# A nanobody against a tail protein: the CDR2 and CDR3 interface

The starting design was a 124-residue nanobody that sat against its target, a tail protein, mainly through CDR2 and CDR3.

Target sequence: MEGEGIMAIEQIPLRAVPAQTVQVTLAGQPVTLYLRQLGGRQYLSASWAGQVLCDTVLMVNRSAILRVPYTGFIGDIAVNDTQGDEAPDYTGWGSRWQLLFNSEA

Starting nanobody: EVQLVESGGRLVRTGGSLRLSCAASGFSISNYNMGWFRQAPGKEREVVAAISNSGGITWHADFVKGRFTISRDNAKNTVYLQMNSLKPEDTAVYYCAALRPDGSFFDSRLYIYWGQGTQVTVSS

The two are predicted to dock like this:
Amino acid sequence: MEGEGIMAIEQIPLRAVPAQTVQVTLAGQPVTLYLRQLGGRQYLSASWAGQVLCDTVLMVNRSAILRVPYTGFIGDIAVNDTQGDEAPDYTGWGSRWQLLFNSEA
Amino acid sequence: EVQLVESGGRLVRTGGSLRLSCAASGFSISNYNMGWFRQAPGKEREVVAAISNSGGITWHADFVKGRFTISRDNAKNTVYLQMNSLKPEDTAVYYCAALRPDGSFFDSRLYIYWGQGTQVTVSS
């Protein structure tokens, strides 16, 4: 069953840079993500189909970020610290910290 | 023996379209994220598009956005790159590559299987 793994949860591709805009399709939904670091903290803004899903939300470990069930957007996004329970730093995107999309959330 | 074989690269005119195929053997692509890269003469290899193992996440570089589309057919063990509105600056050798599920789409060093490449040439 390993090959069929976590079909509902997949890692959103990020670069290890202080600020980035990432345009990805998540479960058929074209999303623009804007991440930036302020005061040692990472913040997320996200939009879909011209609609704001979130605006400058502090990214913390293992907490759903979007929580927008009435927008029609399928799924949610959360940070996973693979080495502990700390908030993400930009140098660790794609290694220590993962940004995960759960299409069944 | 693990192998990725790209096909479909050829000479086309500006504004034309081309579909690249990447057939895998010796392993199942269903367990891998897949990427298309390109390398023009004198330039570093760069990621063009990537797709998660289930196909649920896709990403395309800004320089090809709206023109190229990555897709996969896990039943045929094949990945595709549909290339529309081609420009002379798209001229390059295009490579298909396999990435483990936890690797970054953007880091070519994390892709473990690579094809031989297929030449795409776009004339003005």
């Amino acid at each position: 069953m390993e090959g069929e793994g976590i079909m509902a949860i997949e890692q959103i591709p990020l670069r290890a840079v202080p600020a980035q805009t990432v345009q990805v399709t998540l479960a058929g939904q074209p999303v623009t993500l804007y991440l930036r670091q302020l005061g040692g903290r990472q913040y997320l803004s996200a939009s879909w189909a011209g609609q704001v899903l979130c605006d400058t939300v502090l990214m913390v470990n293992r907490s759903a970020i979007l929580r927008v069930p009435y927008t029609g957007f399928i799924g949610d996004i959360a940070v996973n610290d693979t080495q502990g329970d700390e908030a993400p730093d930009y140098t660790g995107w794609g290694s220590r910290w993962q940004l995960l999309f759960n299409s069944e959330a | 023996e693990v192998q990725l074989v790209e096909s479909g690269g050829r000479l086309v005119r500006t504004g034309g379209s081309l579909r690249l195929s990447c057939a895998a053997s010796g392993f199942s692509i269903s367990n891998y994220n897949m990427g298309w890269f390109r390398q023009a003469p004198g330039k570093e290899r760069e990621v063009v598009a990537a797709i998660s193992n289930s196909g649920g996440i896709t990403w395309h570089a800004d320089f090809v956005k709206g023109r190229f589309t990555i897709s996969r057919d896990n039943a045929k063990n094949t990945v595709y790159l549909q290339m529309n509105s081609l420009k002379p600056e798209d001229t390059a050798v295009y490579y298909c590559a396999a990435l483990r599920p936890d690797g970054s789409f953007f880091d070519s060093r994390l892709y473990i299987y690579w094809g031989q490449g297929t030449q795409v040439t776009v004339s003005s």

All structures and binding effects described here were predicted by computation, and none was measured. Numbering is sequential along each chain and follows no antibody scheme.

In CDR2, Ser52 and Ser54 hydrogen-bonded to target Glu10, while Gly56 and Thr58 paired backbone to backbone with target Ala27 and Thr25. Binder Ile57 lay against target Glu10, Ile12 and Leu26, binder Trp59 against target Val24, and framework Lys65 hydrogen-bonded to target Gln23. In CDR3, Phe105 and Phe106 met the target loop around Pro13.

Each design was made from the best so far, called the incumbent, and compared with it.

## CDR3 and the middle of CDR2

The first design had tyrosine in place of binder Pro101 and serine in place of Asp102. The proline had no lasting target contact, and the aspartate only grazed target Gln11 and Gly94. Set against the start, its predicted binding was far inferior. It could not be placed reliably on the target. The sparse original contacts do not explain this, though either residue may have helped shape CDR3.

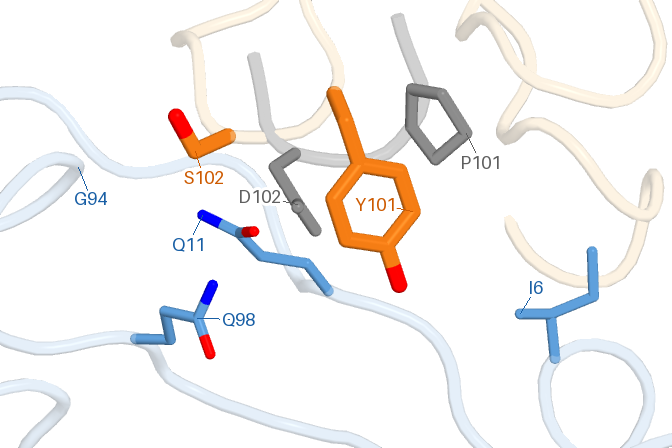
Tyrosine and serine in place of binder Pro101 and Asp102, with old side chains gray, new ones orange, and target Ile6, Gln11, Gly94 and Gln98 blue. Throughout, dashed lines are the polar contacts of just the one model drawn; the discussion ignores those that don't recur across predictions.

The next design had valine in place of binder Ile57, which touched target Glu10, Ile12 and Leu26. Predicted binding was much higher, and this became the incumbent. Val57 met target Ile12, Leu26 and Phe101, while binder Ser52, Ser104 and Phe105 gained packing against target Glu10, Gly94 and Gln11, respectively. Valine is branched and nonpolar like isoleucine but one carbon smaller, which probably let the surrounding interface settle closer.

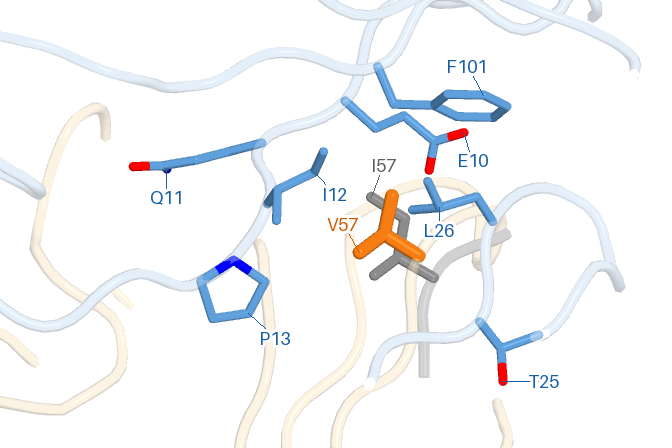
Valine in place of binder Ile57, among target Glu10, Ile12, Leu26 and Phe101.

Proline was then tried in place of binder Phe106, whose ring rested on target Pro13, Leu14 and Arg15. With this substitution, binding would be expected to suffer severely. No dependable binding arrangement emerged. Proline removed the broad aromatic surface and restricted the backbone, and either effect could have been responsible.

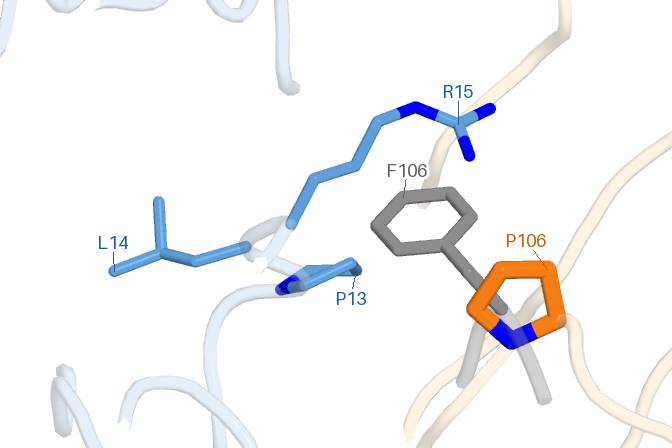
Proline in place of binder Phe106, overlaid on the earlier design's pose beside target Pro13, Leu14 and Arg15.

Another design combined isoleucine in place of binder Ser104 with methionine in place of Phe106. The serine lay against target Gly94 and shared a backbone hydrogen bond with it, while the phenylalanine covered target Pro13 to Arg15. The pair greatly weakened predicted binding and left the docking uncertain. Flexible methionine may have been a poor substitute for a flat ring, or isoleucine may have crowded target Gly94, but the two effects could not be separated.

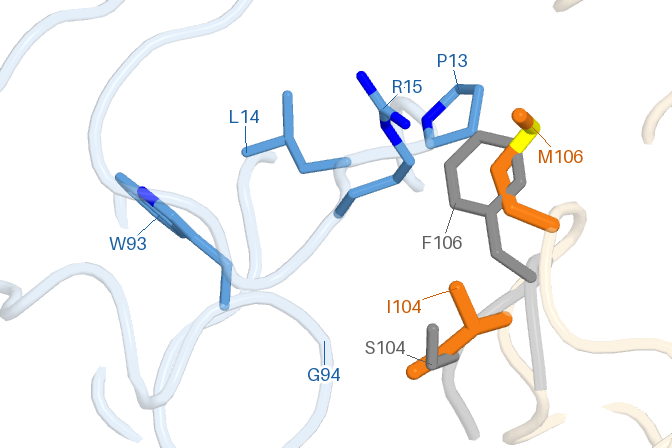
Isoleucine and methionine in place of binder Ser104 and Phe106, near target Pro13, Leu14, Arg15, Trp93 and Gly94.

Next came glutamate in place of binder Asp102, which in the incumbent brushed target Gly94 and Gln98. Recognition of the target was predicted to continue essentially unaltered, so aspartate was retained. Glu102 made fuller contact with target Gln98. It offered the same charge on a longer arm, and the extra reach apparently mattered little.

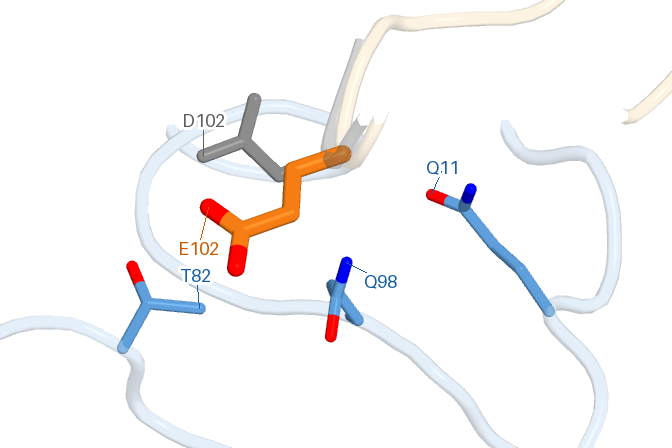
Glutamate in place of binder Asp102, with target Gln11, Thr82 and Gln98.

Serine was put in place of binder Val57, which nestled against target Ile12, Leu26 and Phe101. Compared with the incumbent, its computed binding was far inferior, and the complex could not be modelled with confidence. A small, polar side chain probably covered this nonpolar patch poorly, since burying a hydroxyl without a partner is costly.

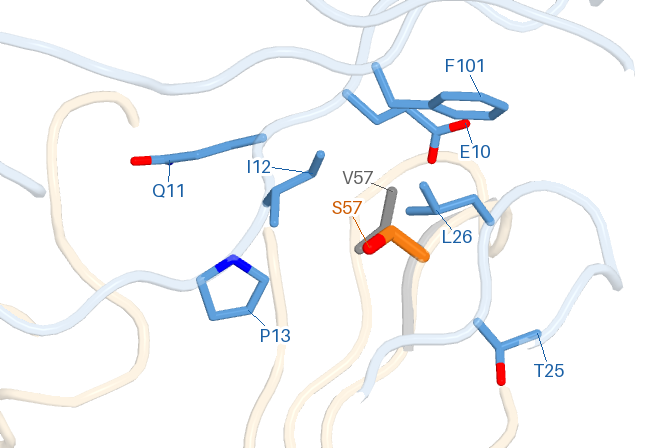
Serine in place of binder Val57, overlaid on the earlier design's pose with target Glu10, Ile12, Leu26 and Phe101.

## The target's Pro13 loop and the surface beside Ala27

Tryptophan went in place of binder Phe105, which contacted target Gln11 and Pro13. For this design, predicted binding was lower. Trp105 kept only the contact with target Pro13. Binder Ser52 and Ser104 also lost their packing against target Glu10 and Gly94, and binder Gly56 lost its backbone hydrogen bond to that glutamate. Losses in both loops suggest that the larger ring nudged the nanobody out of its close fit.

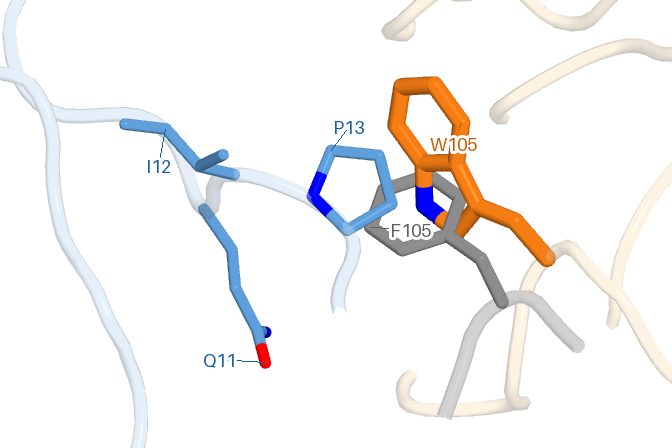
Tryptophan in place of binder Phe105, beside target Gln11, Ile12 and Pro13.

The following design had phenylalanine in place of binder Gly56, whose backbone hydrogen-bonded to target Glu10 and Ala27. By prediction, this substitution would leave binding practically untouched, and the incumbent stayed. Phe56 preserved both bonds and laid its ring against target Glu10, Ala27 and Phe101. There seemed to be room for a large side chain, but added contact need not mean added affinity.

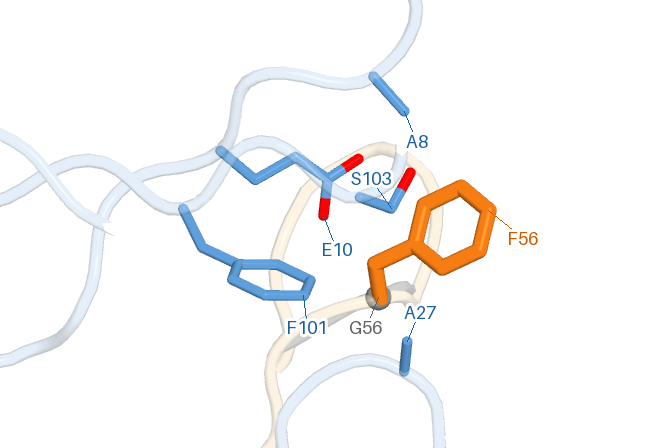
Phenylalanine in place of binder Gly56, near target Glu10, Ala27 and Phe101.

Valine was tried in place of binder Phe106, the ring spanning target Pro13, Leu14 and Arg15. It sharply weakened modelled binding, and no reliable placement was found. Being hydrophobic was apparently not enough here, perhaps because a short, branched side chain could not reach across the loop.

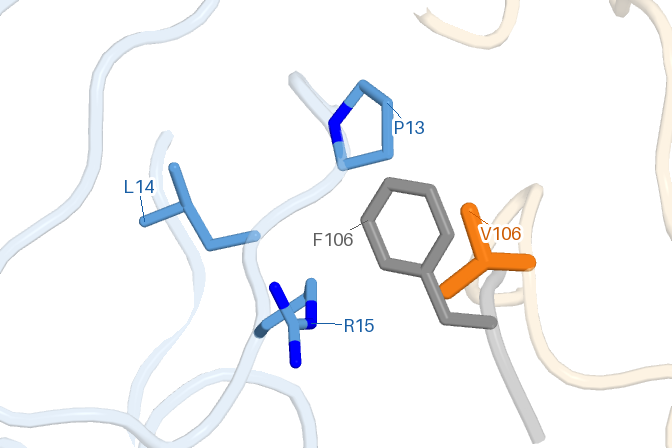
Valine in place of binder Phe106, facing target Pro13, Leu14 and Arg15.

Aspartate then went in place of binder Gly56, the backbone partner of target Glu10 and Ala27. Recognition was predicted to deteriorate greatly. Asp56 kept the bond to target Ala27, rested against it and hydrogen-bonded to target Ser103, but its carboxylate lay close to that of target Glu10. Binder Ser104 and Phe105 lost their packing against target Gly94 and Gln11. Since the bulkier phenylalanine was tolerated, charge repulsion was a likelier cause than size.

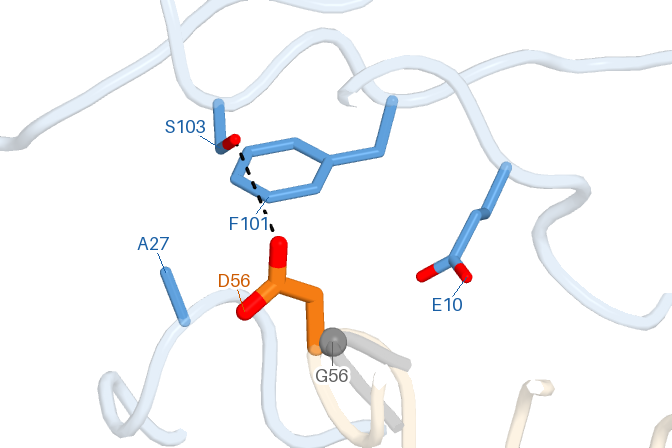
Aspartate in place of binder Gly56, with target Glu10, Ala27, Phe101 and Ser103.

Glutamine was put in place of binder Phe106, again changing the contact with target Pro13 to Arg15. Set against the incumbent, its predicted binding was far inferior, and its position on the target was unresolved. Glutamine has length but ends in a polar amide. Together with the other replacements here, this pointed to a need for a broad nonpolar ring.

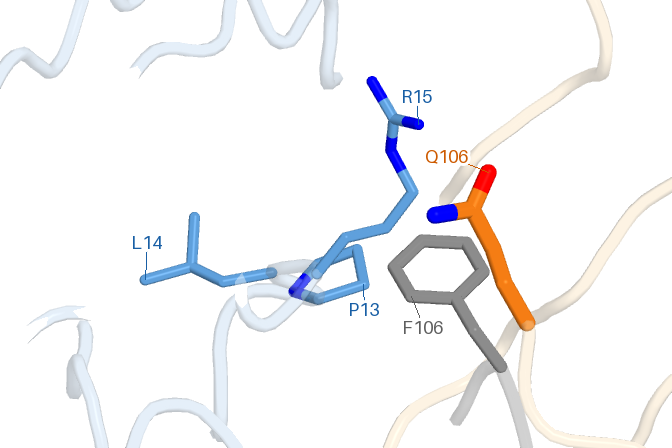
Glutamine in place of binder Phe106, beside target Pro13, Leu14 and Arg15.

Another design had serine in place of binder Gly56, which held target Glu10 and Ala27 through its backbone. Computed binding was steady, and glycine was kept. Ser56 retained both bonds and added one from its hydroxyl to target Glu10. Such a bond may simply replace one to water, yielding little net gain.

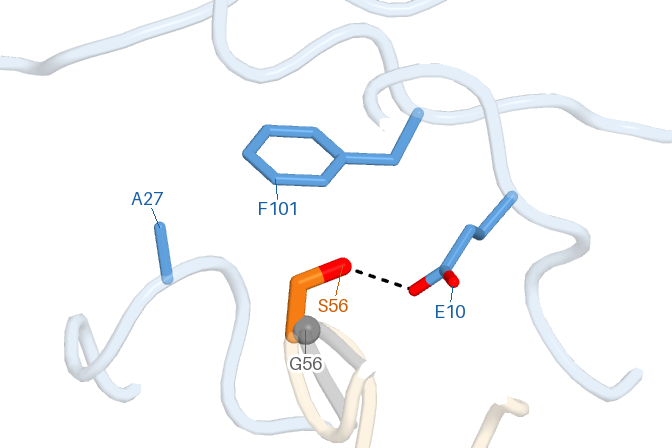
Serine in place of binder Gly56, near target Glu10, Ala27 and Phe101.

## Around target Glu10, Gln11 and Gln98

Serine in place of binder Asn33, in CDR1, was combined with leucine in place of Asp102. The asparagine only skimmed target Gln11, as the aspartate did target Gly94 and Gln98. With both substitutions, binding would be expected to be badly compromised. No trustworthy complex emerged, and such faint contacts do not account for the loss. Either residue might have supported the binder's own loops, but neither could be singled out.

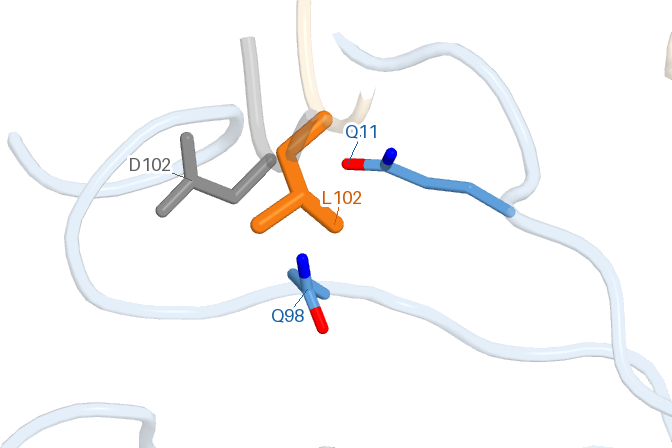
Leucine in place of binder Asp102, with target Gln11 and Gln98.

Lysine was tried in place of binder Ser54, a CDR2 residue that hydrogen-bonded to target Glu10. It improved predicted binding, giving a new incumbent with Lys54 and Val57. The lysine lay along target Glu10 and hydrogen-bonded to it through the backbone. Its long side chain probably supplied useful packing, and its positive charge may have suited the acidic neighbour, although no salt bridge appeared.

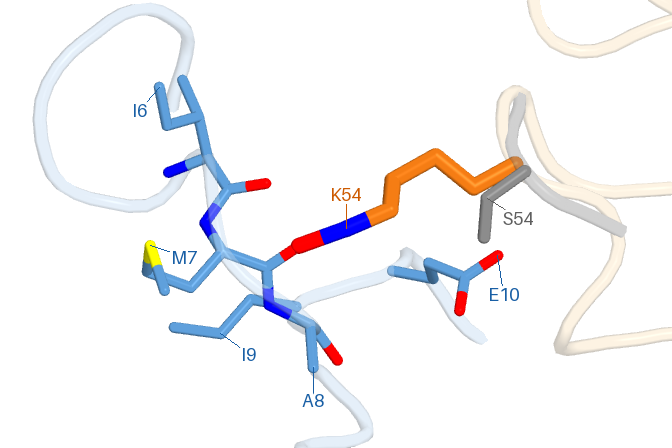
Lysine in place of binder Ser54, alongside target Ile6, Met7, Ala8, Ile9 and Glu10.

The next design had alanine in place of binder Val57 and glutamate in place of Asp102. In this incumbent, the valine contacted target Glu10, Ile12, Leu26 and Phe101, and the aspartate hydrogen-bonded to target Gln98. Recognition was predicted to deteriorate severely. The nanobody shifted, leaving Ala57 in only glancing contact with target Glu10, Gln11, Thr25 and Leu26, and Glu102 with target Gly94, Ser95 and Gln98. Glutamate alone had been neutral in the earlier incumbent, so the likelier cause was alanine being too small for the nonpolar patch.

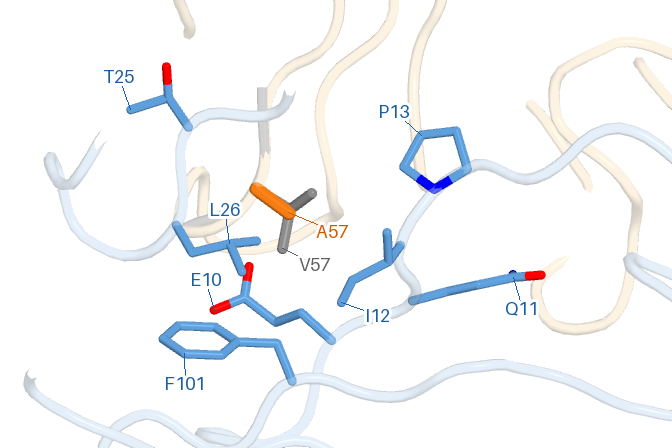
Alanine in place of binder Val57, among target Glu10, Ile12, Leu26 and Phe101.

## The target's Thr25 strand and Gly94 loop

Leucine in place of binder Thr58 was paired with asparagine in place of Ser104. The threonine shared a backbone hydrogen bond with target Thr25, and the serine shared one with target Gly94, against which it also rested. Compared with the incumbent, predicted binding was superior, and both substitutions were carried forward. Leu58 kept the backbone bond and added packing against target Thr25. Asn104 still lay against target Gly94 but now hydrogen-bonded to the backbone of target Trp93, and binder Val57 gained contact with target Gln11. From this design alone, either substitution could have supplied the gain.

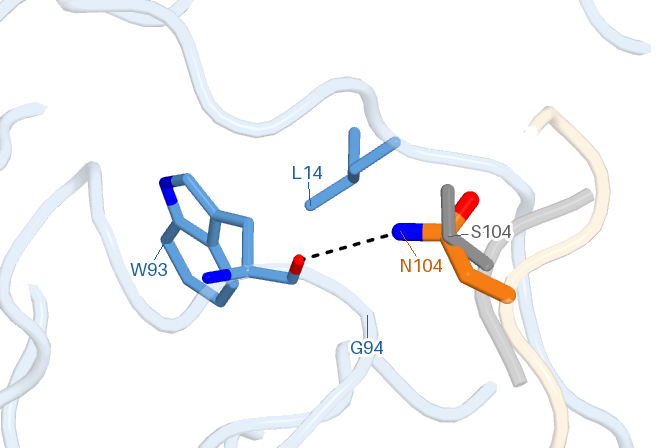
Asparagine in place of binder Ser104, with target Leu14, Trp93 and Gly94.

On this background, aspartate was again put in place of binder Gly56, still bonded through its backbone to target Glu10 and Ala27. Recognition was expected to deteriorate. Asp56 kept both bonds, touched target Phe101 and hydrogen-bonded to target Ser103, and binder Asn53 gained a backbone bond to target Glu10. However, binder Leu58 lost its packing against target Thr25, and the new carboxylate again sat near target Glu10. Repulsion probably outweighed the added contacts.

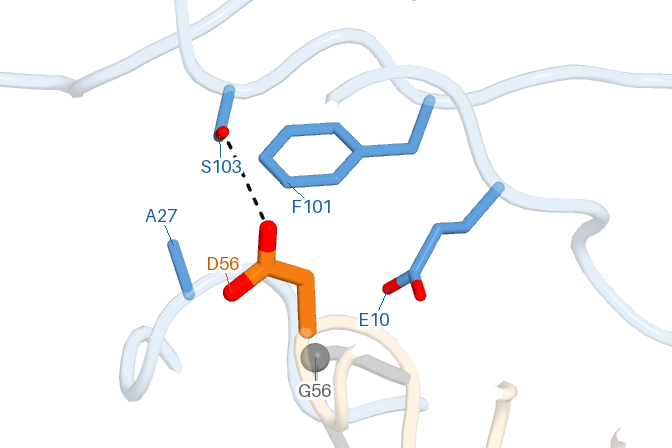
Aspartate in place of binder Gly56, beside target Glu10, Ala27, Phe101 and Ser103.

Threonine was restored in place of binder Leu58, which met target Thr25 through both backbone and side chain. By prediction, this would leave binding about the same, so the incumbent kept leucine. Thr58 lost the packing but preserved the backbone hydrogen bond. The leucine side chain therefore seemed to add little, making Asn104 the likelier source of the pair's earlier gain.

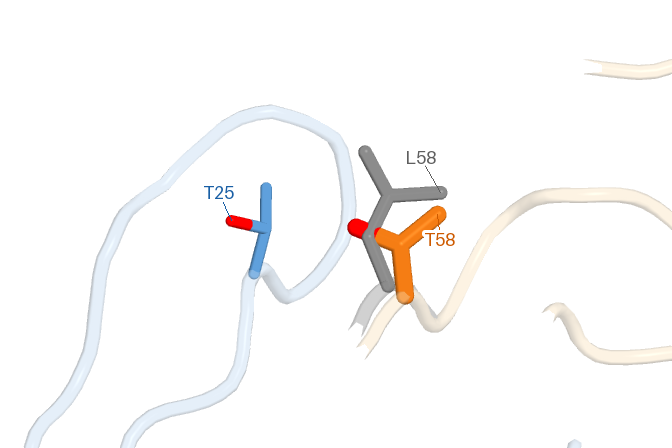
Threonine in place of binder Leu58, next to target Thr25.

## The interface as a whole

The best design had lysine in place of Ser54, valine in place of Ile57, leucine in place of Thr58 and asparagine in place of Ser104. Its predicted binding was far better than that of the start. Its interface was modelled with confidence and included a hydrogen bond from binder Lys54 to the backbone of target Met7.

Final nanobody: EVQLVESGGRLVRTGGSLRLSCAASGFSISNYNMGWFRQAPGKEREVVAAISNKGGVLWHADFVKGRFTISRDNAKNTVYLQMNSLKPEDTAVYYCAALRPDGNFFDSRLYIYWGQGTQVTVSS

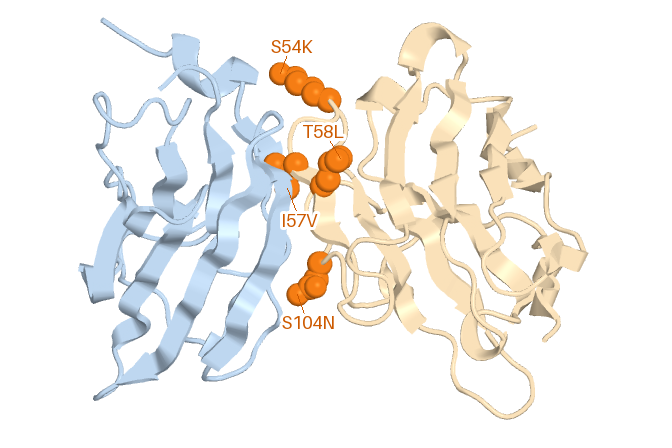
The whole final complex, with the target pale blue, the binder pale orange and the side chains that differ from the start as orange spheres.

The predictions favored a binder with two closely fitted nonpolar anchors. In CDR2, valine at position 57 suited target Ile12, Leu26 and Phe101 better than the larger or smaller residues tried. In CDR3, phenylalanines at 105 and 106 suited the target surface around Pro13.

Around these anchors, they favored lysine at binder position 54 beside target Glu10 and, probably, asparagine at 104 reaching the backbone of target Trp93. Binder positions 56 and 58 appeared to work mainly through backbone bonds to target Ala27 and Thr25, accepting glycine, serine or phenylalanine at the former and threonine or leucine at the latter.

They disfavored a negative charge at binder position 56, a small or polar residue at 57, a larger ring at 105 and loss of the ring at 106. They also argued for caution with binder Asn33, Pro101 and Asp102, where paired substitutions greatly reduced predicted binding despite little direct contact with the target.